Tuning a nanobody against a winged helix-turn-helix protein

The target was a winged helix-turn-helix domain-containing protein, and the binder was a nanobody, numbered here sequentially along its chain.

Target sequence: MPRNRKTQTDIILELLEQGLKVNPQMALNRCGCFRLAAVIYDLRHKRGYDIKMNKVKSYTGNLYAEYELMPTA

Starting nanobody: QVQLVESGGGLVQAGDSLRVSCAGSGFNFRIANLGWFRQAPGKEREFVASIDSDGSTDYADSVRGRFTISRDNAESMMYLQMNSLKPEDTAVYYCAATFIRLGGLFRVEEARYWGQGTQVTVSS

The site on the target spanned helical residues including Leu13, Glu17, Gln18 and Arg47, the strand residue Leu69, and loops carrying Gly19, Gly48 to Asp50, and Met70 to Ala73. All structures and binding changes here came from computation, not experiment. Each trial mutated the best design so far and was compared with it.

Trial 1 made Ile100Leu + Arg112Pro + Tyr113Leu in CDR3, and predicted affinity fell sharply. Ile100 had rested on target Tyr49, while Arg112 formed a salt bridge and Tyr113 a hydrogen bond with target Glu17. The variant had no reliable placement, plausibly because proline and leucine side chains cannot make those bonds.

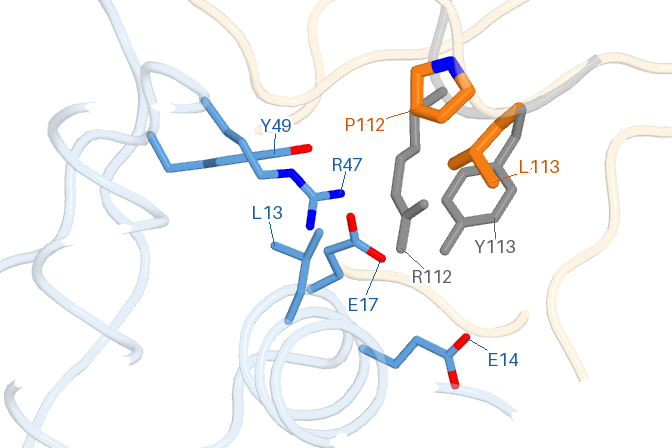
Arg112Pro and Tyr113Leu laid onto the earlier pose near target Leu13, Glu17 and Arg47, with old side chains gray, new ones orange and target residues blue. These views use one predicted model apiece and draw its polar contacts as dashes; some don't hold up in repeat predictions, and the text doesn't count them.

With Asn28Asp + Asp54Phe + Ile100Leu + Arg101Lys in trial 2, predicted affinity rose. Asp28 in CDR1 added contact with target Gln18, Phe54 in CDR2 spread across target Pro71 to Ala73, and Leu100 reached target Gly48. Lys101 lost arginine's hydrogen bond to target Thr72, but binder Ser53 and Leu102 gained bonds to the backbone of that loop. The broader contact may explain the gain, and all four mutations were kept.

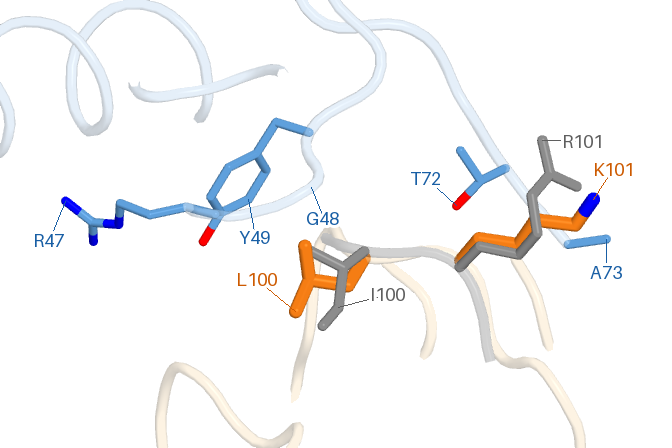
Ile100Leu and Arg101Lys beside target Gly48, Tyr49, Thr72 and Ala73.

Trial 3 tried Lys101Asn + Leu102Ile, and predicted affinity dropped steeply. Lys101 had touched target Thr72, and Leu102 had bonded backbone to backbone with target Ala73. No dependable pose emerged, though a shorter side chain next to a beta-branched one may have unsettled this part of CDR3.

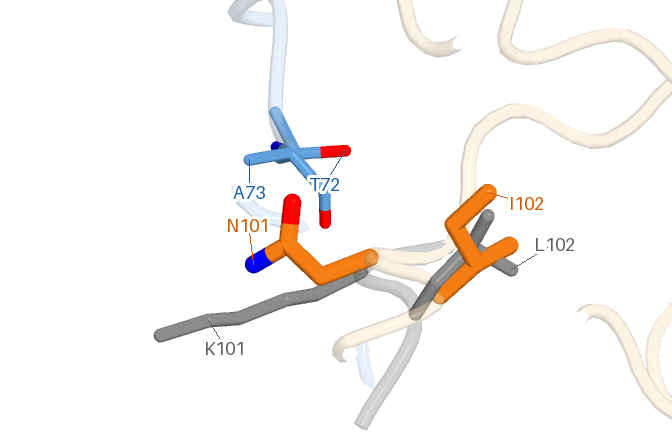
Lys101Asn and Leu102Ile laid onto the earlier pose by target Thr72 and Ala73.

Phe27Leu + Tyr113Trp, in trial 4, lowered predicted affinity greatly. Phe27 had only grazed the target, whereas Tyr113 hydrogen-bonded to target Glu17. The binding arrangement became uncertain. Tryptophan is bulkier and places its donor differently, so it may have been a poor substitute.

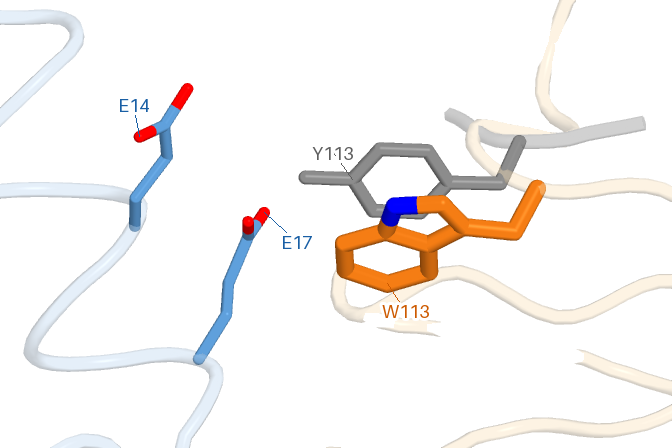
Tyr113Trp near target Glu14 and Glu17.

In trial 5, Ile31Tyr + Arg112His brought a large fall in predicted affinity. The complex could not be modelled with confidence. Tyrosine may have crowded Ile31's hydrophobic seat on target Leu69 and Pro71, and short, mostly neutral histidine was unlikely to preserve the salt bridge.

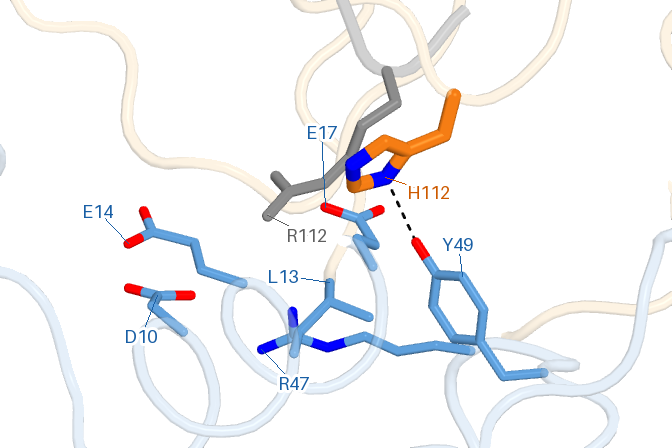
Arg112His near target Leu13, Glu17 and Arg47.

Trial 6 paired Leu102Gly + Arg112Tyr, and predicted affinity fell far. No trustworthy pose remained. Glycine removed the side chain that had met target Ala73, and tyrosine offered target Glu17 no positive charge, so either could have been responsible.

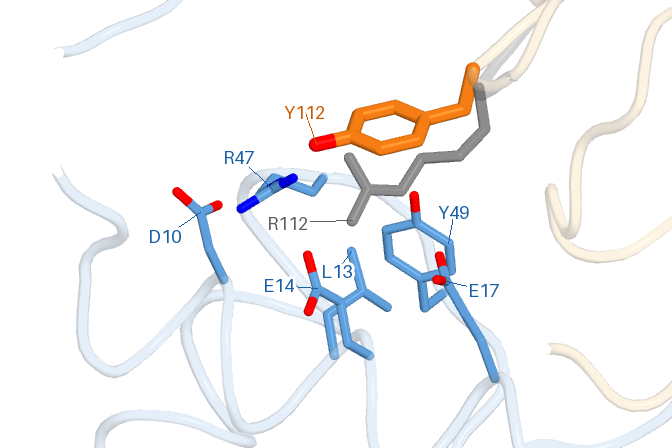
Arg112Tyr laid onto the earlier pose near target Leu13, Glu17 and Arg47.

Gly26Leu + Asp52Tyr + Phe99Trp in trial 7 cut predicted affinity sharply. Leu26 stayed peripheral, and Trp99 kept phenylalanine's contacts with target Glu17, Tyr49 and Leu69. However, Tyr52 lost aspartate's contact with target Ala73, and binder Leu102 lost its bond there, suggesting that added bulk disturbed the fit.

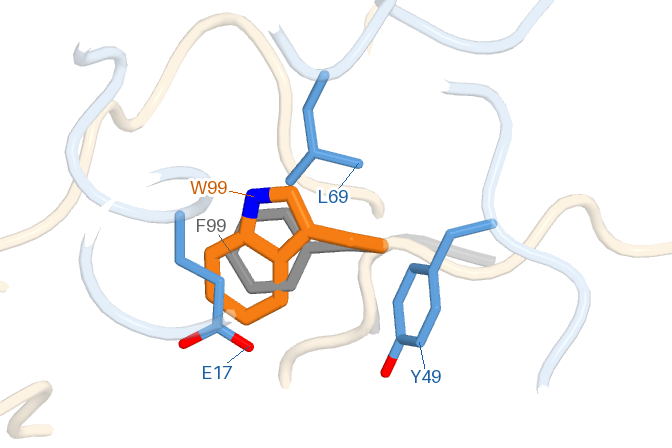
Phe99Trp among target Glu17, Tyr49 and Leu69.

Trial 8 introduced Phe27Glu + Asp28Thr, and predicted affinity dropped heavily. Thr28 replaced a backbone-to-backbone bond to target Glu17 with a side-chain bond and left target Gln18 and Gly19. Glu27 also put negative charge near an acidic helix. These changes apparently outweighed binder Lys101's new contacts with target Gly48 and Asp50.

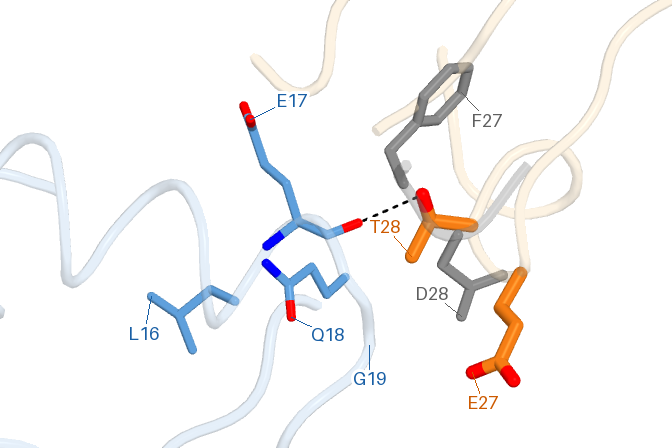
Phe27Glu and Asp28Thr near target Glu17, Gln18 and Gly19.

After Asp28Leu + Asp52Asn + Leu100Ile in trial 9, predicted affinity was about unchanged. Leu28 kept the backbone bond to target Glu17, and Asn52 still met target Ala73. Ile100 gained a backbone hydrogen bond to target Thr72 while binder Lys101 lost contact there, perhaps an even trade. The mutations were not kept.

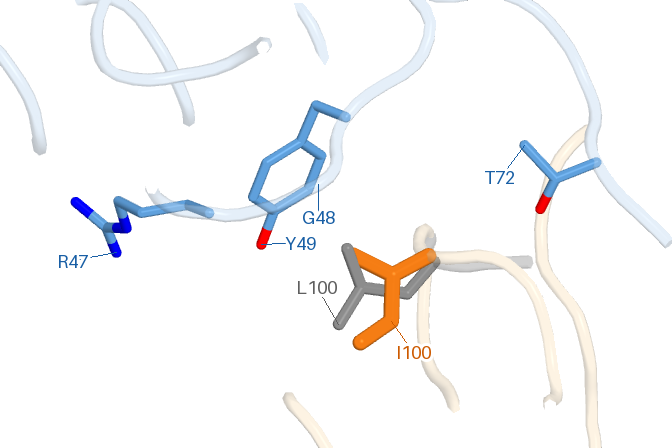
Leu100Ile near target Gly48, Tyr49 and Thr72.

Trial 10 tested Asn33Asp + Leu102Ser, and predicted affinity plunged. Asn33 in CDR1 had hydrogen-bonded to target Thr72, and Leu102 had lain against target Ala73. The variant's position was unresolved. Aspartate lacks asparagine's side-chain donor and is costly to bury, which may have contributed.

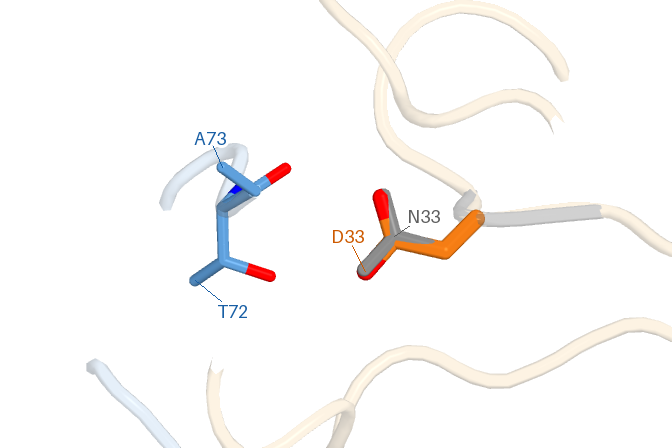
Asn33Asp laid onto the earlier pose by target Thr72 and Ala73.

For Asp28Tyr + Phe54Ser + Leu100Gln + Arg112Leu, in trial 11, the fall in predicted affinity was large. No convincing complex was found. Two hydrophobic contacts, with target Pro71 and Tyr49, had been handed to polar residues and the salt bridge removed, so the cause could not be isolated.

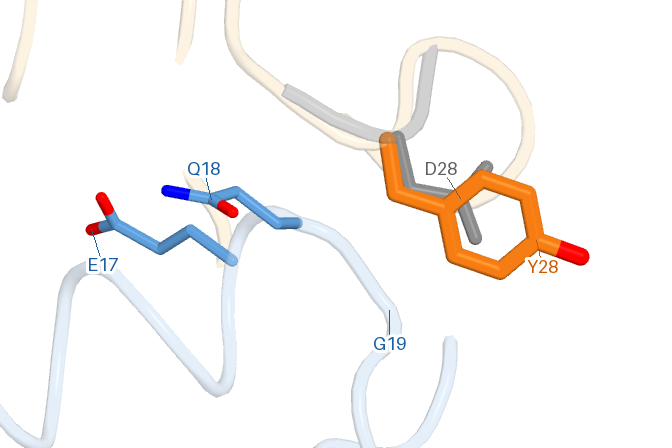
Asp28Tyr laid onto the earlier pose near target Glu17, Gln18 and Gly19.

Trial 12 combined Asp28Tyr + Leu102Ser, and predicted affinity fell. Tyr28 retained all of aspartate's contacts, but Ser102 lost the backbone bond to target Ala73 and only brushed it, the likelier cost. Since this pair still held a pose, the other mutations in trials 10 and 11 probably added to those larger falls.

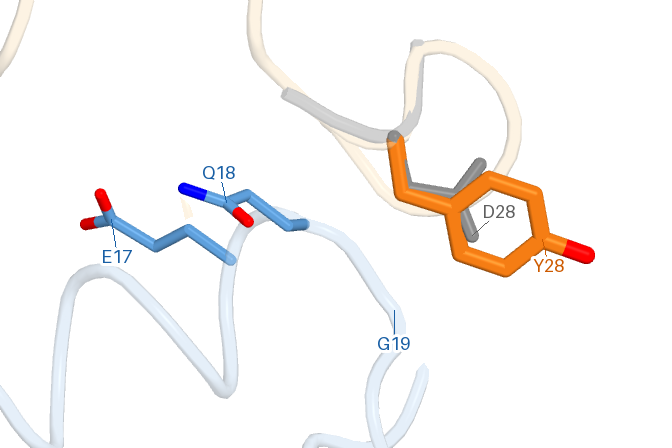
Asp28Tyr beside target Glu17, Gln18 and Gly19.

Phe54Gly + Val108Pro + Glu110Asp, in trial 13, raised predicted affinity. Gly54 gave up most of phenylalanine's contact, and CDR3 positions 108 and 110 had no lasting target contact before or after. Binder Leu102 lost its backbone bond and Asn33 its side-chain bond, but the backbones of binder Ile31 and Asn33 now both bonded to target Thr72. Removing the ring may have let that loop settle against CDR1. All three mutations were carried forward.

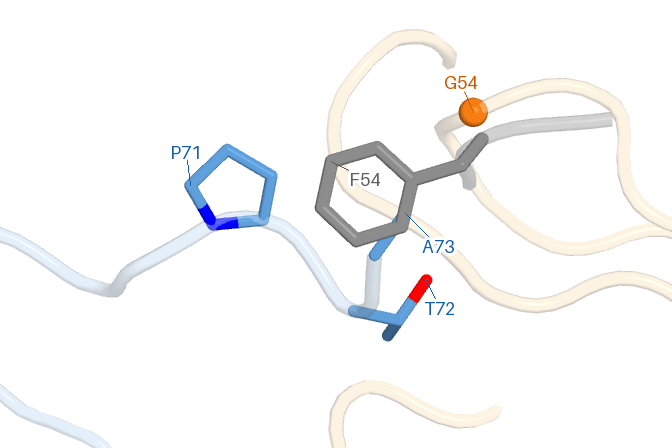
Phe54Gly near target Pro71, Thr72 and Ala73.

Trial 14 made Ile31Leu + Leu100Tyr, and predicted affinity went down. Leu31 kept its hydrophobic partners and reached target Glu17, but the backbone bonds from positions 31 and 33 to target Thr72 disappeared, with Asn33 returning to a side-chain bond. Tyr100 also lost target Gly48. The altered shapes seemed to undo the closer fit.

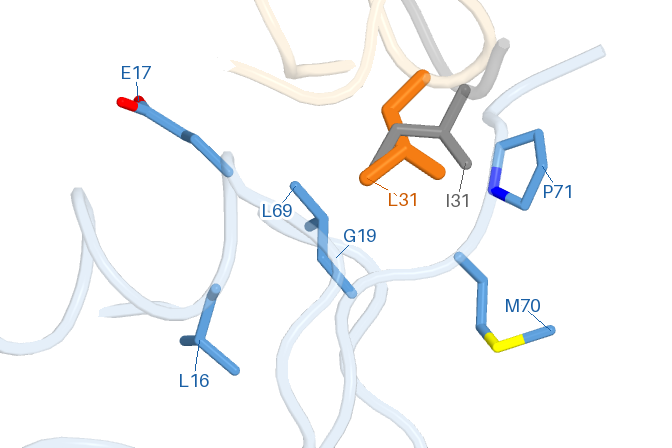
Ile31Leu near target Glu17, Leu69 and Pro71.

With Asp28Asn + Asp52Asn + Leu100Ile + Pro108Val in trial 15, predicted affinity declined. Asn28 lost target Gln18, Asn52 only skimmed target Ala73, and Ile100 lost target Gly48, while Val108 stayed off the interface. Small losses may have accumulated, despite another backbone bond from binder Ile31 to target Thr72.

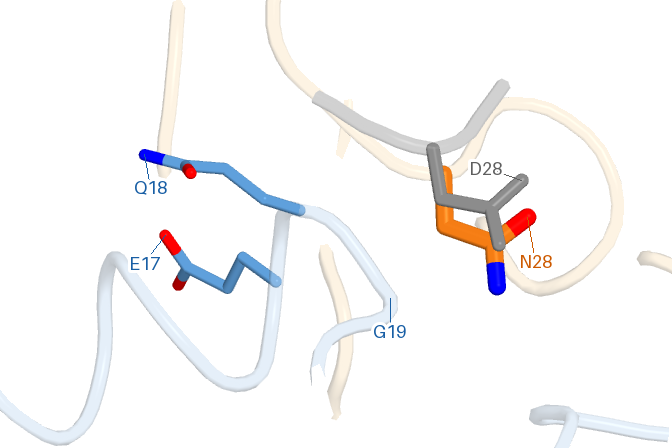
Asp28Asn near target Glu17, Gln18 and Gly19.

Trial 16 tried Asn33Asp + Arg112Lys + Tyr113Phe, and predicted affinity fell steeply. The pose became unreliable despite these similar-looking replacements. Phenylalanine lacks the hydroxyl that had bonded to target Glu17, lysine lacks arginine's two-pronged head, and aspartate again brought charge beside target Thr72. Any of these could have mattered.

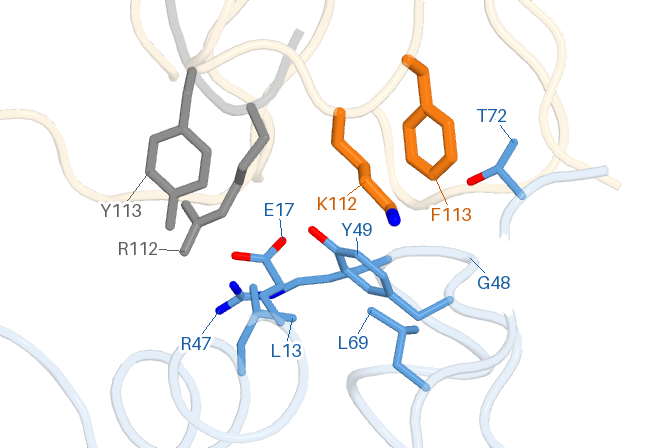
Arg112Lys and Tyr113Phe near target Leu13, Glu17 and Tyr49.

Phe99Ser + Leu100Arg, in trial 17, sent predicted affinity far lower. Ser99 made only faint contact where the ring had sat against target Glu17, Tyr49 and Leu69, probably leaving a gap. Arg100 kept leucine's contacts but also met target Arg47, a like charge that may have repelled it.

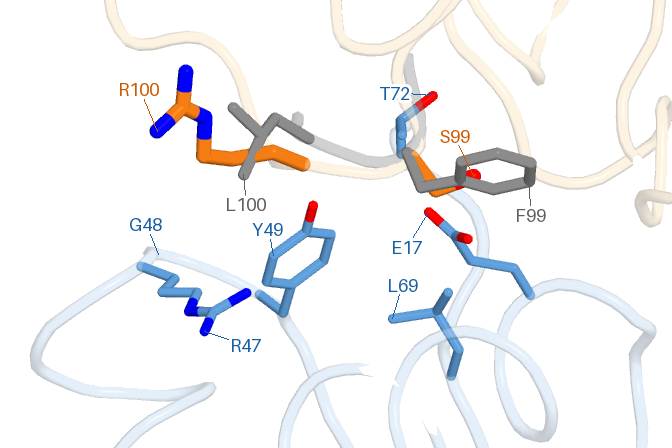
Phe99Ser and Leu100Arg near target Arg47, Tyr49 and Leu69.

In trial 18, Ser53Val + Phe99Tyr reduced predicted affinity sharply. The nanobody could not be placed reliably. Valine removed the hydroxyl through which Ser53 had bonded to target Thr72 and Ala73, and tyrosine added one to a largely hydrophobic contact, where it may have fitted poorly.

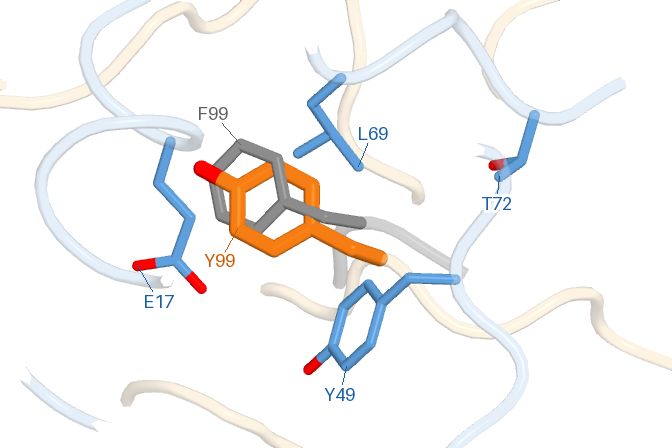
Phe99Tyr near target Glu17, Tyr49 and Leu69.

Trial 19 made Asn33Thr + Gly103Pro, and predicted affinity rose. Thr33 kept the backbone bond and close contact with target Thr72 and added a side-chain hydrogen bond. Pro103 made no sustained contact but may have stiffened CDR3, so the credit could not be divided. Both were kept.

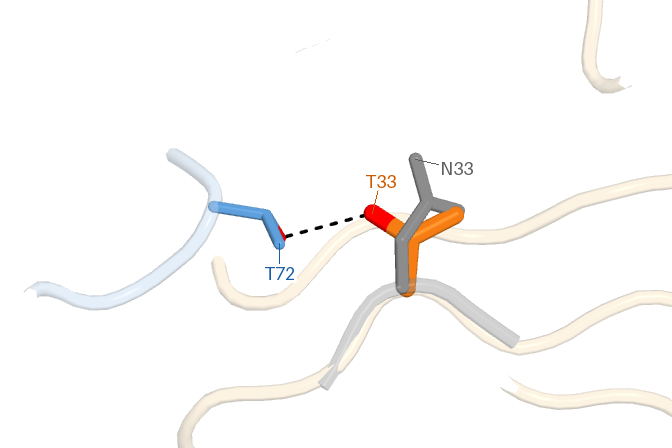
Asn33Thr beside target Thr72.

That design was the best overall, with a confidently modelled interface and predicted affinity far above the start. It carried Asn28Asp + Asn33Thr + Asp54Gly + Ile100Leu + Arg101Lys + Gly103Pro + Val108Pro + Glu110Asp.

Final nanobody: QVQLVESGGGLVQAGDSLRVSCAGSGFDFRIATLGWFRQAPGKEREFVASIDSGGSTDYADSVRGRFTISRDNAESMMYLQMNSLKPEDTAVYYCAATFLKLPGLFRPEDARYWGQGTQVTVSS

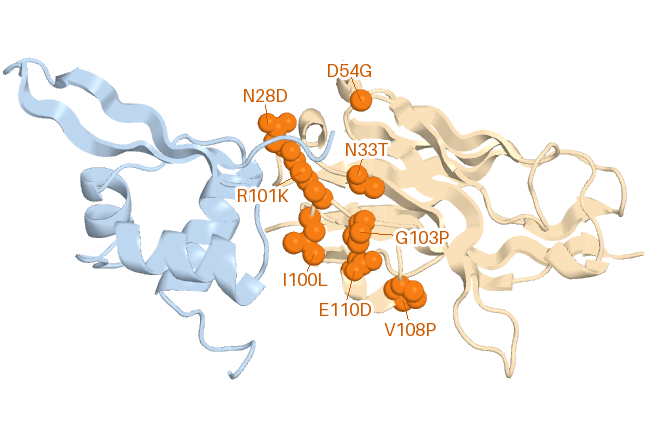
The final complex, with the target pale blue, the binder pale orange and side chains that differ from the start as orange spheres.

The predictions favored a binder that held both Glu17 and Thr72 of the target. Glu17 was served by the salt bridge from binder Arg112, the hydroxyl of Tyr113 and the backbone of position 28. Thr72 was held by the backbone of binder Ile31 and the small hydroxyl side chains of Thr33 and Ser53. Between them, hydrophobic binder residues Ile31, Phe99 and Leu100 covered target Leu69, Pro71 and Tyr49, while binder Lys101 formed a salt bridge with target Asp50.

The predictions argued against replacing binder Arg112 or Tyr113, putting a larger, smaller or more polar side chain at 99, or placing aspartate at 33 or positive charge near target Arg47. Because mutations always came in groups, these were patterns rather than isolated effects. Overall, the models favored a close, hydrogen-bonded fit to the target's Thr72 loop over extra bulk around it.